Scientist: The target is a DUF4296 domain-containing protein from Pontibacter, and the binder is a nanobody.

Target: MVPQEKMVRILADVHTAEAIIETSVIYPDTSLMVFNREQEEILKKHGVSKEDFRTSYRYYLDNLREMDKLYEIIVDTLSVRESKAQAAGSSEQQ

Starting binder: DVQLQASGGGSVQAGGSLRLSCVASQNISSLPFIGWYRQVPGSQRERVALIIGRMIEYAGSVEGRFTISRDNAKNSIYLQMNNLKPEDSAVYYCRAFYKRAYWGQGTQVTVSS

A model of the two together, with the target as the first chain:
């Protein structure tokens, strides 16, 4: 069972990669290939096998309350990442 | 906050098909996850199918028979339900997560044997 903290980091990285690919890659077939490769690299970065990730992920999928708790943390994590990115390089008007 | 409107429920014979639709008030591509749950009286709501980013996850009992799809231009998801069985009878709920979970109203699916 992958610890919740690590599941948060993995899934936050996955969602970040999806957002980058969506804005950067023009062709649908290429974007799928890039995403699949990025997902594999994310799991490798965190030292988590595909099988361990799937087992832990299914636990959350089958436990509604635990899934909600997980995604509250993931959304907070993504919001902090977005705020830091905006502060570091933002040229947006208020 | 996310508003979700589900439709498409009804009564069918076993082996039949139905297509559920859910329209979201926000851009569905920005939601961490969106999909379908179902509930029979006296039970907890259970996952049927979820779109989580680019990942799609089905409950084992419906895999191969149900297909979830997304139309970002219409802010809609669909559930194509084929080869329906009496045990698929339930109230089906569209659900999305945006900072917290949001539920649509249920749509009844009744499959008679």
């Amino acid at each position: 069972m992958v610890p919740q903290e690590k599941m948060v980091r993995i899934l936050a990285d996955v969602h970040t990669a999806e957002a980058i690919i969506e804005t950067s890659v023009i062709y649908p077939d290429t974007s799928l290939m890039v995403f699949n490769r990025e997902q594999e690299e994310i799991l490798k970065k965190h030292g988590v096998s595909k099988e361990d990730f799937r087992t832990s992920y299914r636990y959350y999928l089958d436990n509604l309350r635990e899934m909600d708790k997980l995604y509250e943390i993931i959304v907070d994590t993504l919001s902090v990442r977005e705020s830091k990115a905006q502060a570091a390089g933002s040229s947006e008007q208020q | 906050d996310v508003q979700l409107q589900a439709s498409g429920g009804g009564s069918v014979q076993a082996g039949g098909s139905l297509r559920l639709s859910c329209v979201a008030s926000q851009n569905i591509s920005s939601l961490p996850f969106i999909g379908w749950y179902r509930q029979v009286p006296g039970s907890q709501r259970e996952r049927v199918a979820l779109i989580i980013g680019r990942m799609i996850e089905y409950a084992g009992s419906v895999e191969g028979r149900f297909t979830i799809s997304r139309d970002n231009a219409k802010n809609s998801i669909y559930l194509q339900m084929n080869n329906l069985k009496p045990e698929d009878s339930a109230v089906y709920y569209c659900r999305a997560f945006y900072k917290r979970a949001y539920w649509g109203q249920g749509t009844q699916v009744t499959v008679s044997s």

Where do they meet?

Colleague: On a helical surface mixing hydrophobic residues, including F35, Y57, L64 and Y71, with acids such as E18, E22 and D68. Numbering runs sequentially along each chain, without an antibody scheme. All structures and binding effects here are computed, not measured.

Scientist: Explain what G53V+K99R, in CDR2 and CDR3, does to binding.

Colleague: It is predicted to impair binding greatly relative to the template, meaning the best design so far. Binder G53 originally grazes target H15 and E18, and K99 grazes E72 and V75. The variant has no reliable pose, and this trial cannot separate the edits.

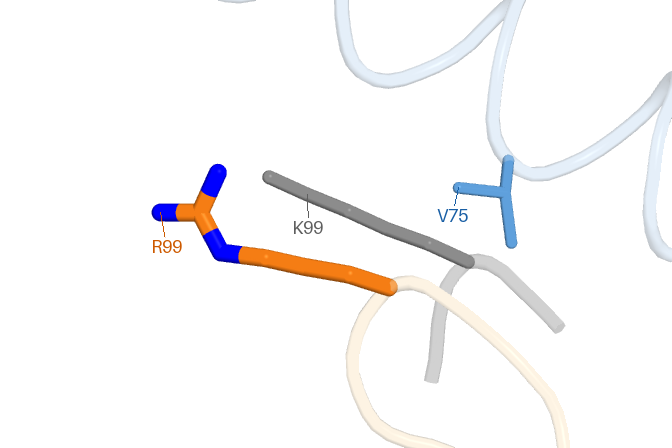
K99R near target V75, overlaid on the template's pose, with the old side chain gray, the new one orange and the target blue. The close-ups each come from a single predicted structure, whose polar contacts are dashed; the text follows the consensus of the predictions, so the two can differ.

Scientist: What does R95S, in CDR3, do to binding?

Colleague: It sharply weakens predicted binding. The arginine rests against target L64 and forms a salt bridge with D68. Short, neutral serine probably supplies neither contact, and no convincing complex emerges.

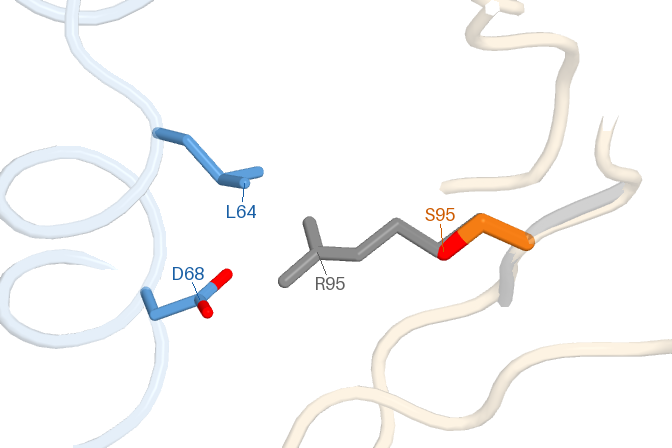
R95S overlaid on the template's pose, beside target L64 and D68.

Scientist: Should I expect R95Q+F97Y to leave binding intact, or change it?

Colleague: Expect a large change for the worse, with no dependable pose. Glutamine lacks the charge that pairs with target D68, while tyrosine adds a hydroxyl to a CDR3 ring lying against D68, Y71, E72 and V75. Either could contribute.

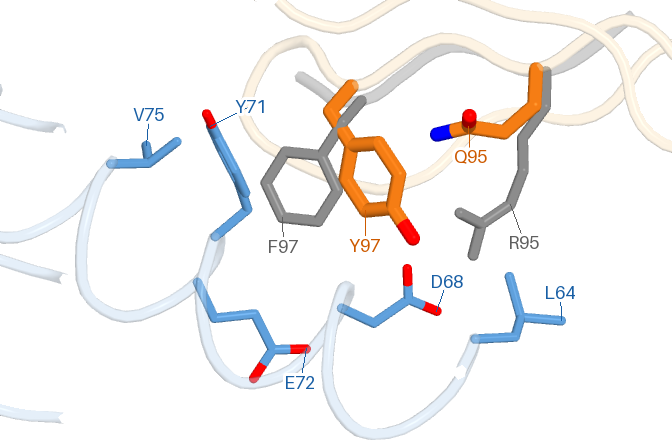
R95Q+F97Y overlaid on the template's pose, with target L64, D68 and Y71.

Scientist: State how K99R alone alters the interaction.

Colleague: The modelled interaction is essentially unaltered, so the starting design remains the template. Arginine only skims target E72, D76 and S79, as peripheral as the lysine. That implicates G53V in the first trial, perhaps because branched valine crowds its position.

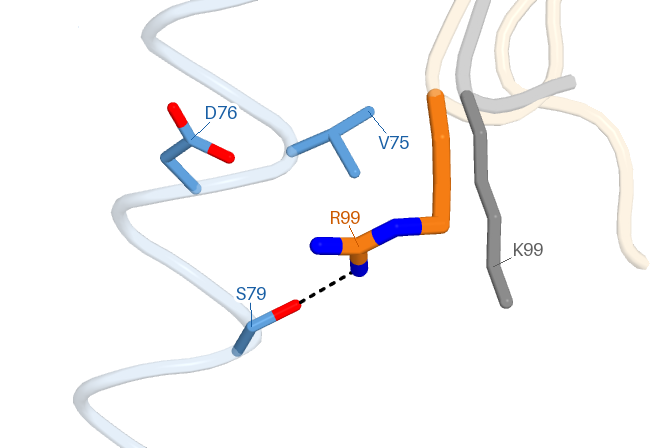
K99R with target V75, D76 and S79.

Scientist: Is F33R, in CDR1, deleterious to binding?

Colleague: No, it is predicted to be advantageous, and it enters the template. Arginine preserves phenylalanine's packing against target M67 and Y71 and adds a salt bridge to D68. Its hydrocarbon stem and charged tip seem to suit a hydrophobic patch bordered by an acid.

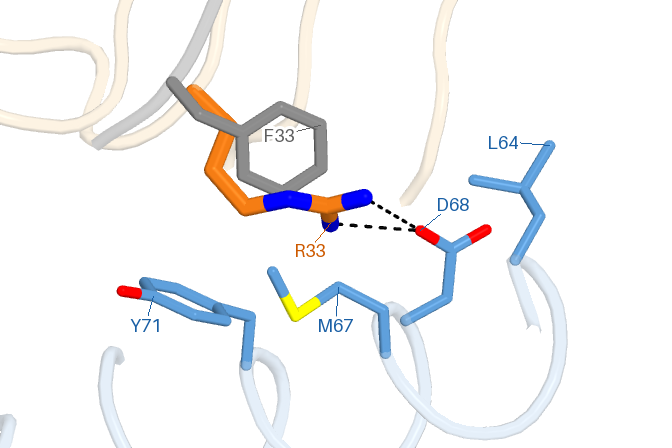
F33R with target M67, D68 and Y71.

Scientist: Is complex formation favoured or disfavoured by R95D+F97M?

Colleague: Disfavoured, by prediction. Aspartate gives up arginine's contacts with target L64 and D68, plausibly because it is short and negative. Methionine keeps the ring's contacts with Y71 and E72 but trades D68 for V75. Neither edit is kept.

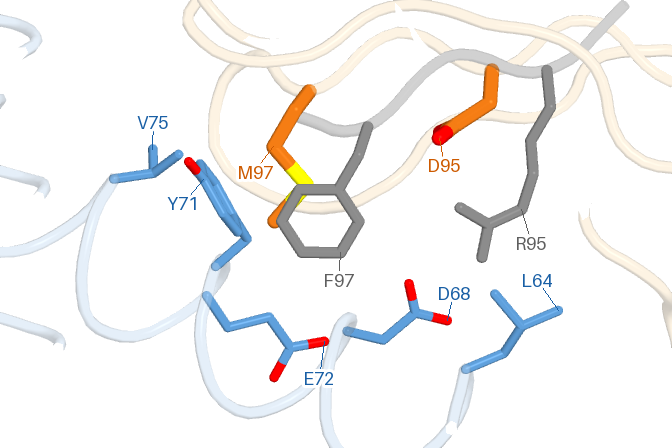
R95D+F97M with target L64, D68, Y71, E72 and V75.

Scientist: Explain what R33V does to binding.

Colleague: It impairs computed binding. Valine still meets target Y71 but loses M67 and the D68 salt bridge, suggesting that reach and charge matter here. The template keeps R33.

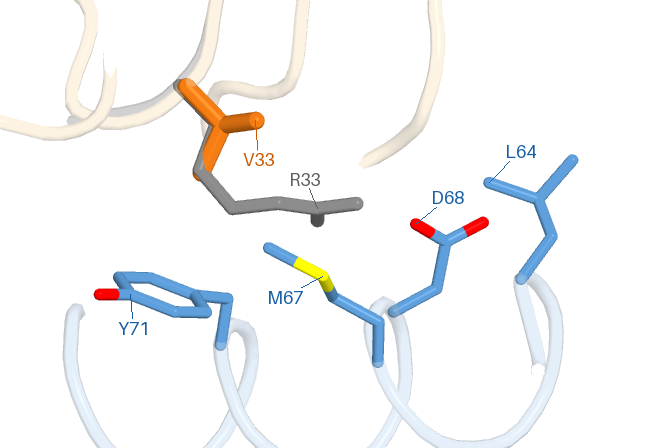
R33V beside target M67, D68 and Y71.

Scientist: What does F97L+Y98T do to binding?

Colleague: It weakens predicted binding severely. In the template, F97 lies against target D68, Y71 and E72, and Y98 against V75. Replacing both CDR3 rings may remove too much packing surface, though the variant cannot be placed reliably enough to tell.

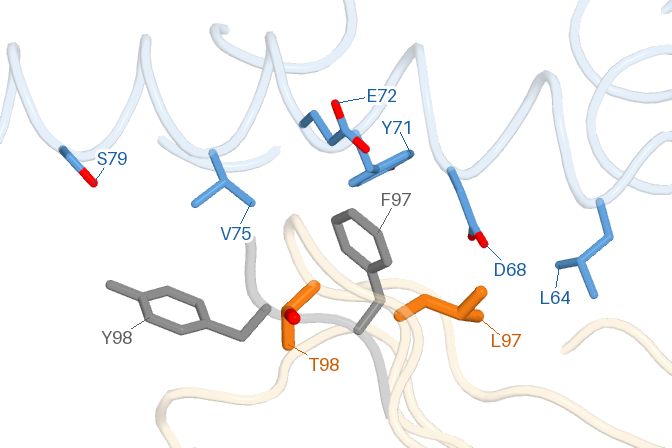
F97L+Y98T overlaid on the template's pose, with target D68, Y71, E72 and V75.

Scientist: Should I expect G53A+K99R to preserve binding, or change it?

Colleague: Expect a change for the better; both edits join the template. Alanine's methyl settles against target E18 and F35, where glycine offered little. Arginine keeps lysine's contact with target V75, adding a salt bridge to D76 and a hydrogen bond to S79. K99R was neutral on the earlier template but makes new contacts here, so the credit cannot be divided.

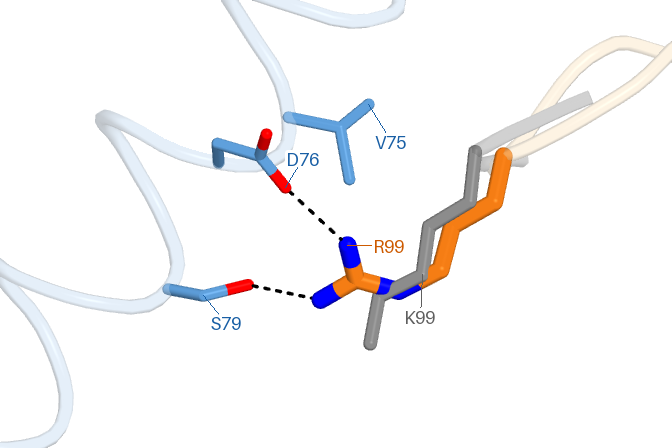
K99R beside target V75, D76 and S79.

Scientist: State how R33E+Y98F alters the interaction.

Colleague: The predicted interaction is greatly diminished. Glutamate replaces the salt bridge to target D68 with a nearby like charge, whereas phenylalanine retains tyrosine's contact with V75. Repulsion is the likelier cause, although neither edit is isolated.

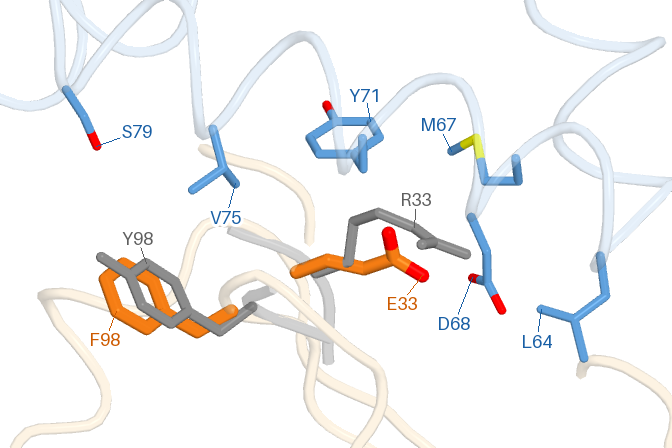
R33E+Y98F with target M67, D68, Y71 and V75.

Scientist: Is R54Y+R99W deleterious to binding?

Colleague: Yes, strongly so in the predictions, which yield no trustworthy pose. Binder R54, in CDR2, pairs with target E18 and E22, and R99 with D76. Neutral aromatics cannot form those salt bridges, and their bulk may also fit poorly.

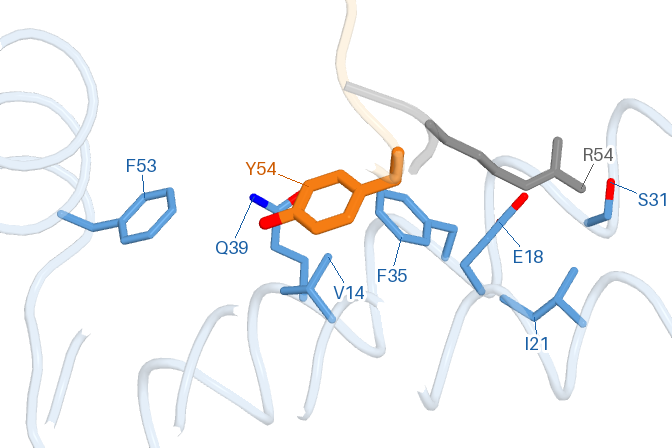
R54Y overlaid on the template's pose, near target E18, S31 and F35.

Scientist: Is complex formation favoured or disfavoured by F97M alone?

Colleague: Heavily disfavoured, as modelled. Methionine retains target D68 and Y71 but loses E72, while binder N72 gains a hydrogen bond to target E22. These modest changes do not explain so large a drop.

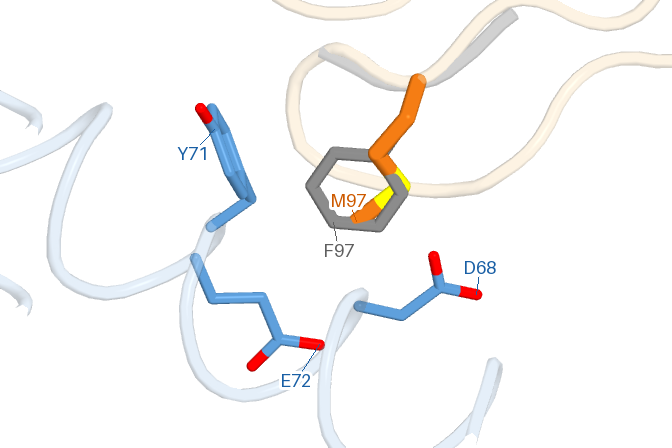
F97M with target D68, Y71 and E72.

Scientist: Explain what R54Y+R99E does to binding.

Colleague: It greatly impairs predicted binding. Tyrosine touches target E18, L32 and F35 and hydrogen-bonds to E22, but both of arginine's salt bridges disappear. Glutamate loses the links to target D76 and S79 and hardly reaches V75. Packing apparently cannot make up for lost positive charge on this acidic surface.

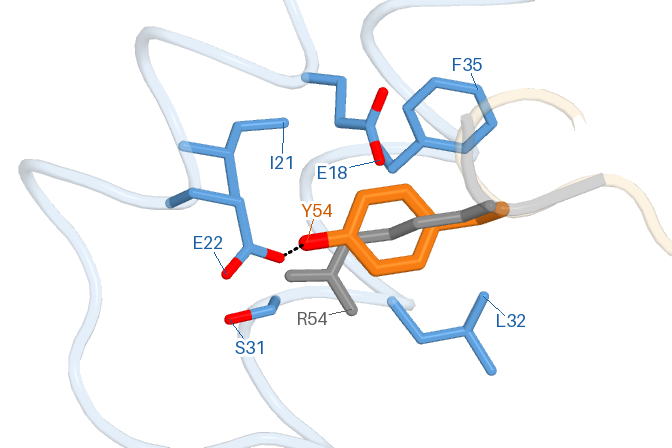
R54Y among target E18, E22, L32 and F35.

Scientist: What does R33N+R95M do to binding?

Colleague: It weakens computed binding drastically, leaving the pose uncertain. Both arginines that pair with target D68 become neutral, which probably leaves that acid without a countercharge.

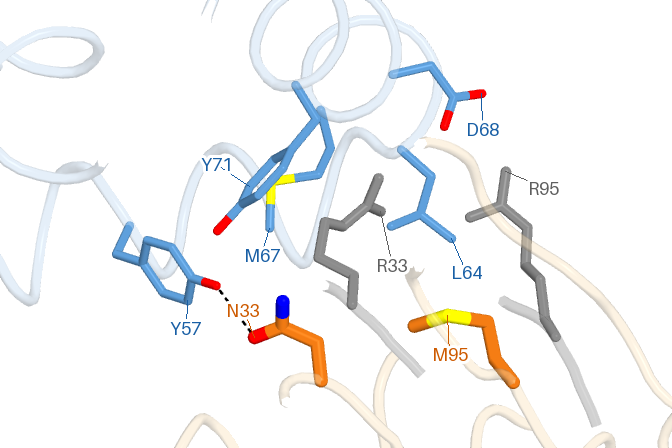
R33N+R95M with target L64, M67, D68 and Y71.

Scientist: Should I expect P32R+R54T to leave binding intact, or change it?

Colleague: Expect it to become much worse. In CDR1, arginine exchanges proline's contact with target Y71 for H15. Threonine keeps target F35 but loses the bridges to E18 and E22, and binder R99 loses its bridge to D76. The new arginine finds no acidic partner, suggesting that where a charge sits matters.

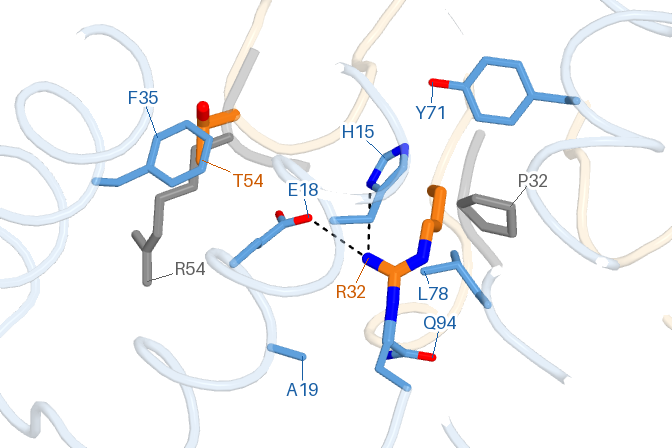
P32R+R54T with target H15, E18, F35 and Y71.

Scientist: State how I52W+R54I, both in CDR2, alters the interaction.

Colleague: The modelled interaction is much diminished, and the pose changes. Tryptophan extends beyond target Y57 to Q39, F53 and the target's own R54. Binder I54 meets target L32 and N36 instead of E18, E22 and F35. Added bulk, lost charge or both may displace the binder. The template stands.

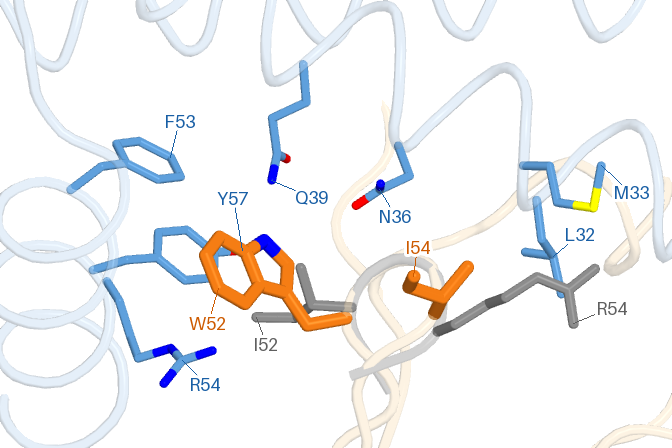
I52W+R54I near target L32, N36, F53 and Y57, with the old binder overlaid on the new pose.

Scientist: Is P32Y+E57S deleterious to binding?

Colleague: No, the pair is predicted to be advantageous, and both edits are kept. Where proline meets only target Y71, tyrosine spans H15, Y71, V75 and L78. In CDR2, serine largely gives up glutamate's contact with target L61. The ring's broader packing may outweigh the losses, including binder R99's bridge to D76, but removing a negative charge could also help.

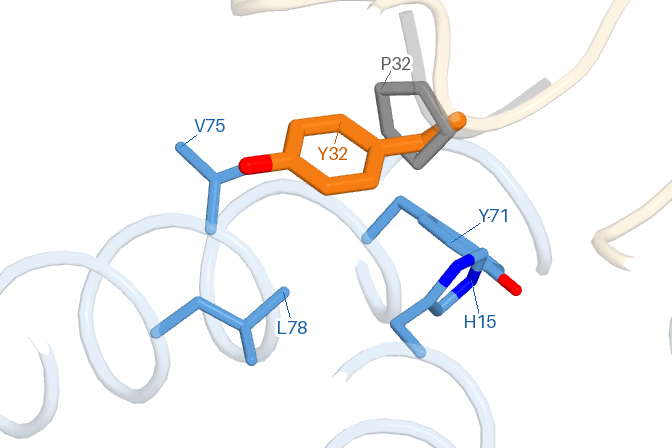
P32Y with target H15, Y71, V75 and L78.

Scientist: Which design comes out best overall?

Colleague: The one carrying P32Y+F33R+G53A+E57S+K99R. It is predicted to bind far better than the start, with a confidently modelled interface.

Its sequence: DVQLQASGGGSVQAGGSLRLSCVASQNISSLYRIGWYRQVPGSQRERVALIIARMISYAGSVEGRFTISRDNAKNSIYLQMNNLKPEDSAVYYCRAFYRRAYWGQGTQVTVSS

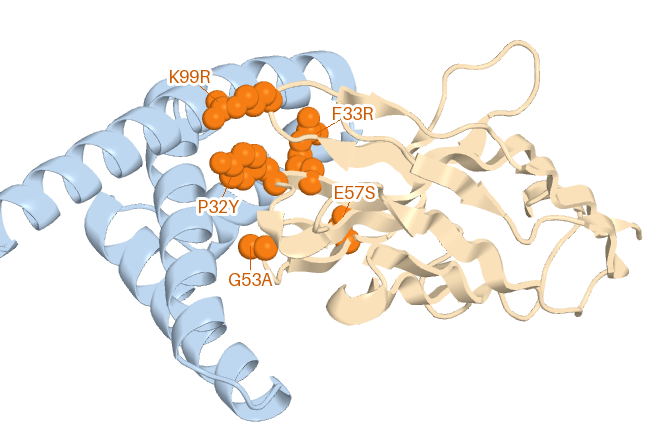
The whole final complex, with the target pale blue, the binder pale orange and side chains that differ from the start as orange spheres.

Scientist: So what does this target want from a binder?

Colleague: The predictions favour arginines that reach its acids while lying across neighbouring hydrophobic residues. Binder R33 and R95 pair with target D68, R54 and framework R70 with E18 and E22, and framework R47 with D62. Binder R99 appears less decisive.

Around those charges, they favour aromatic rings at binder positions 32 and 97 against target Y71, and a small alanine at 53 against F35, though Y32 and A53 each arrive with another edit. Binder I52 and M55 cover target Y57, while Y37 and W103 cover L64.

They argue against neutral or acidic replacements at binder positions 33 and 95, and against methionine at 97. From paired edits, and so less certainly, they also discourage losing R54, valine at 53 and tryptophan at 52.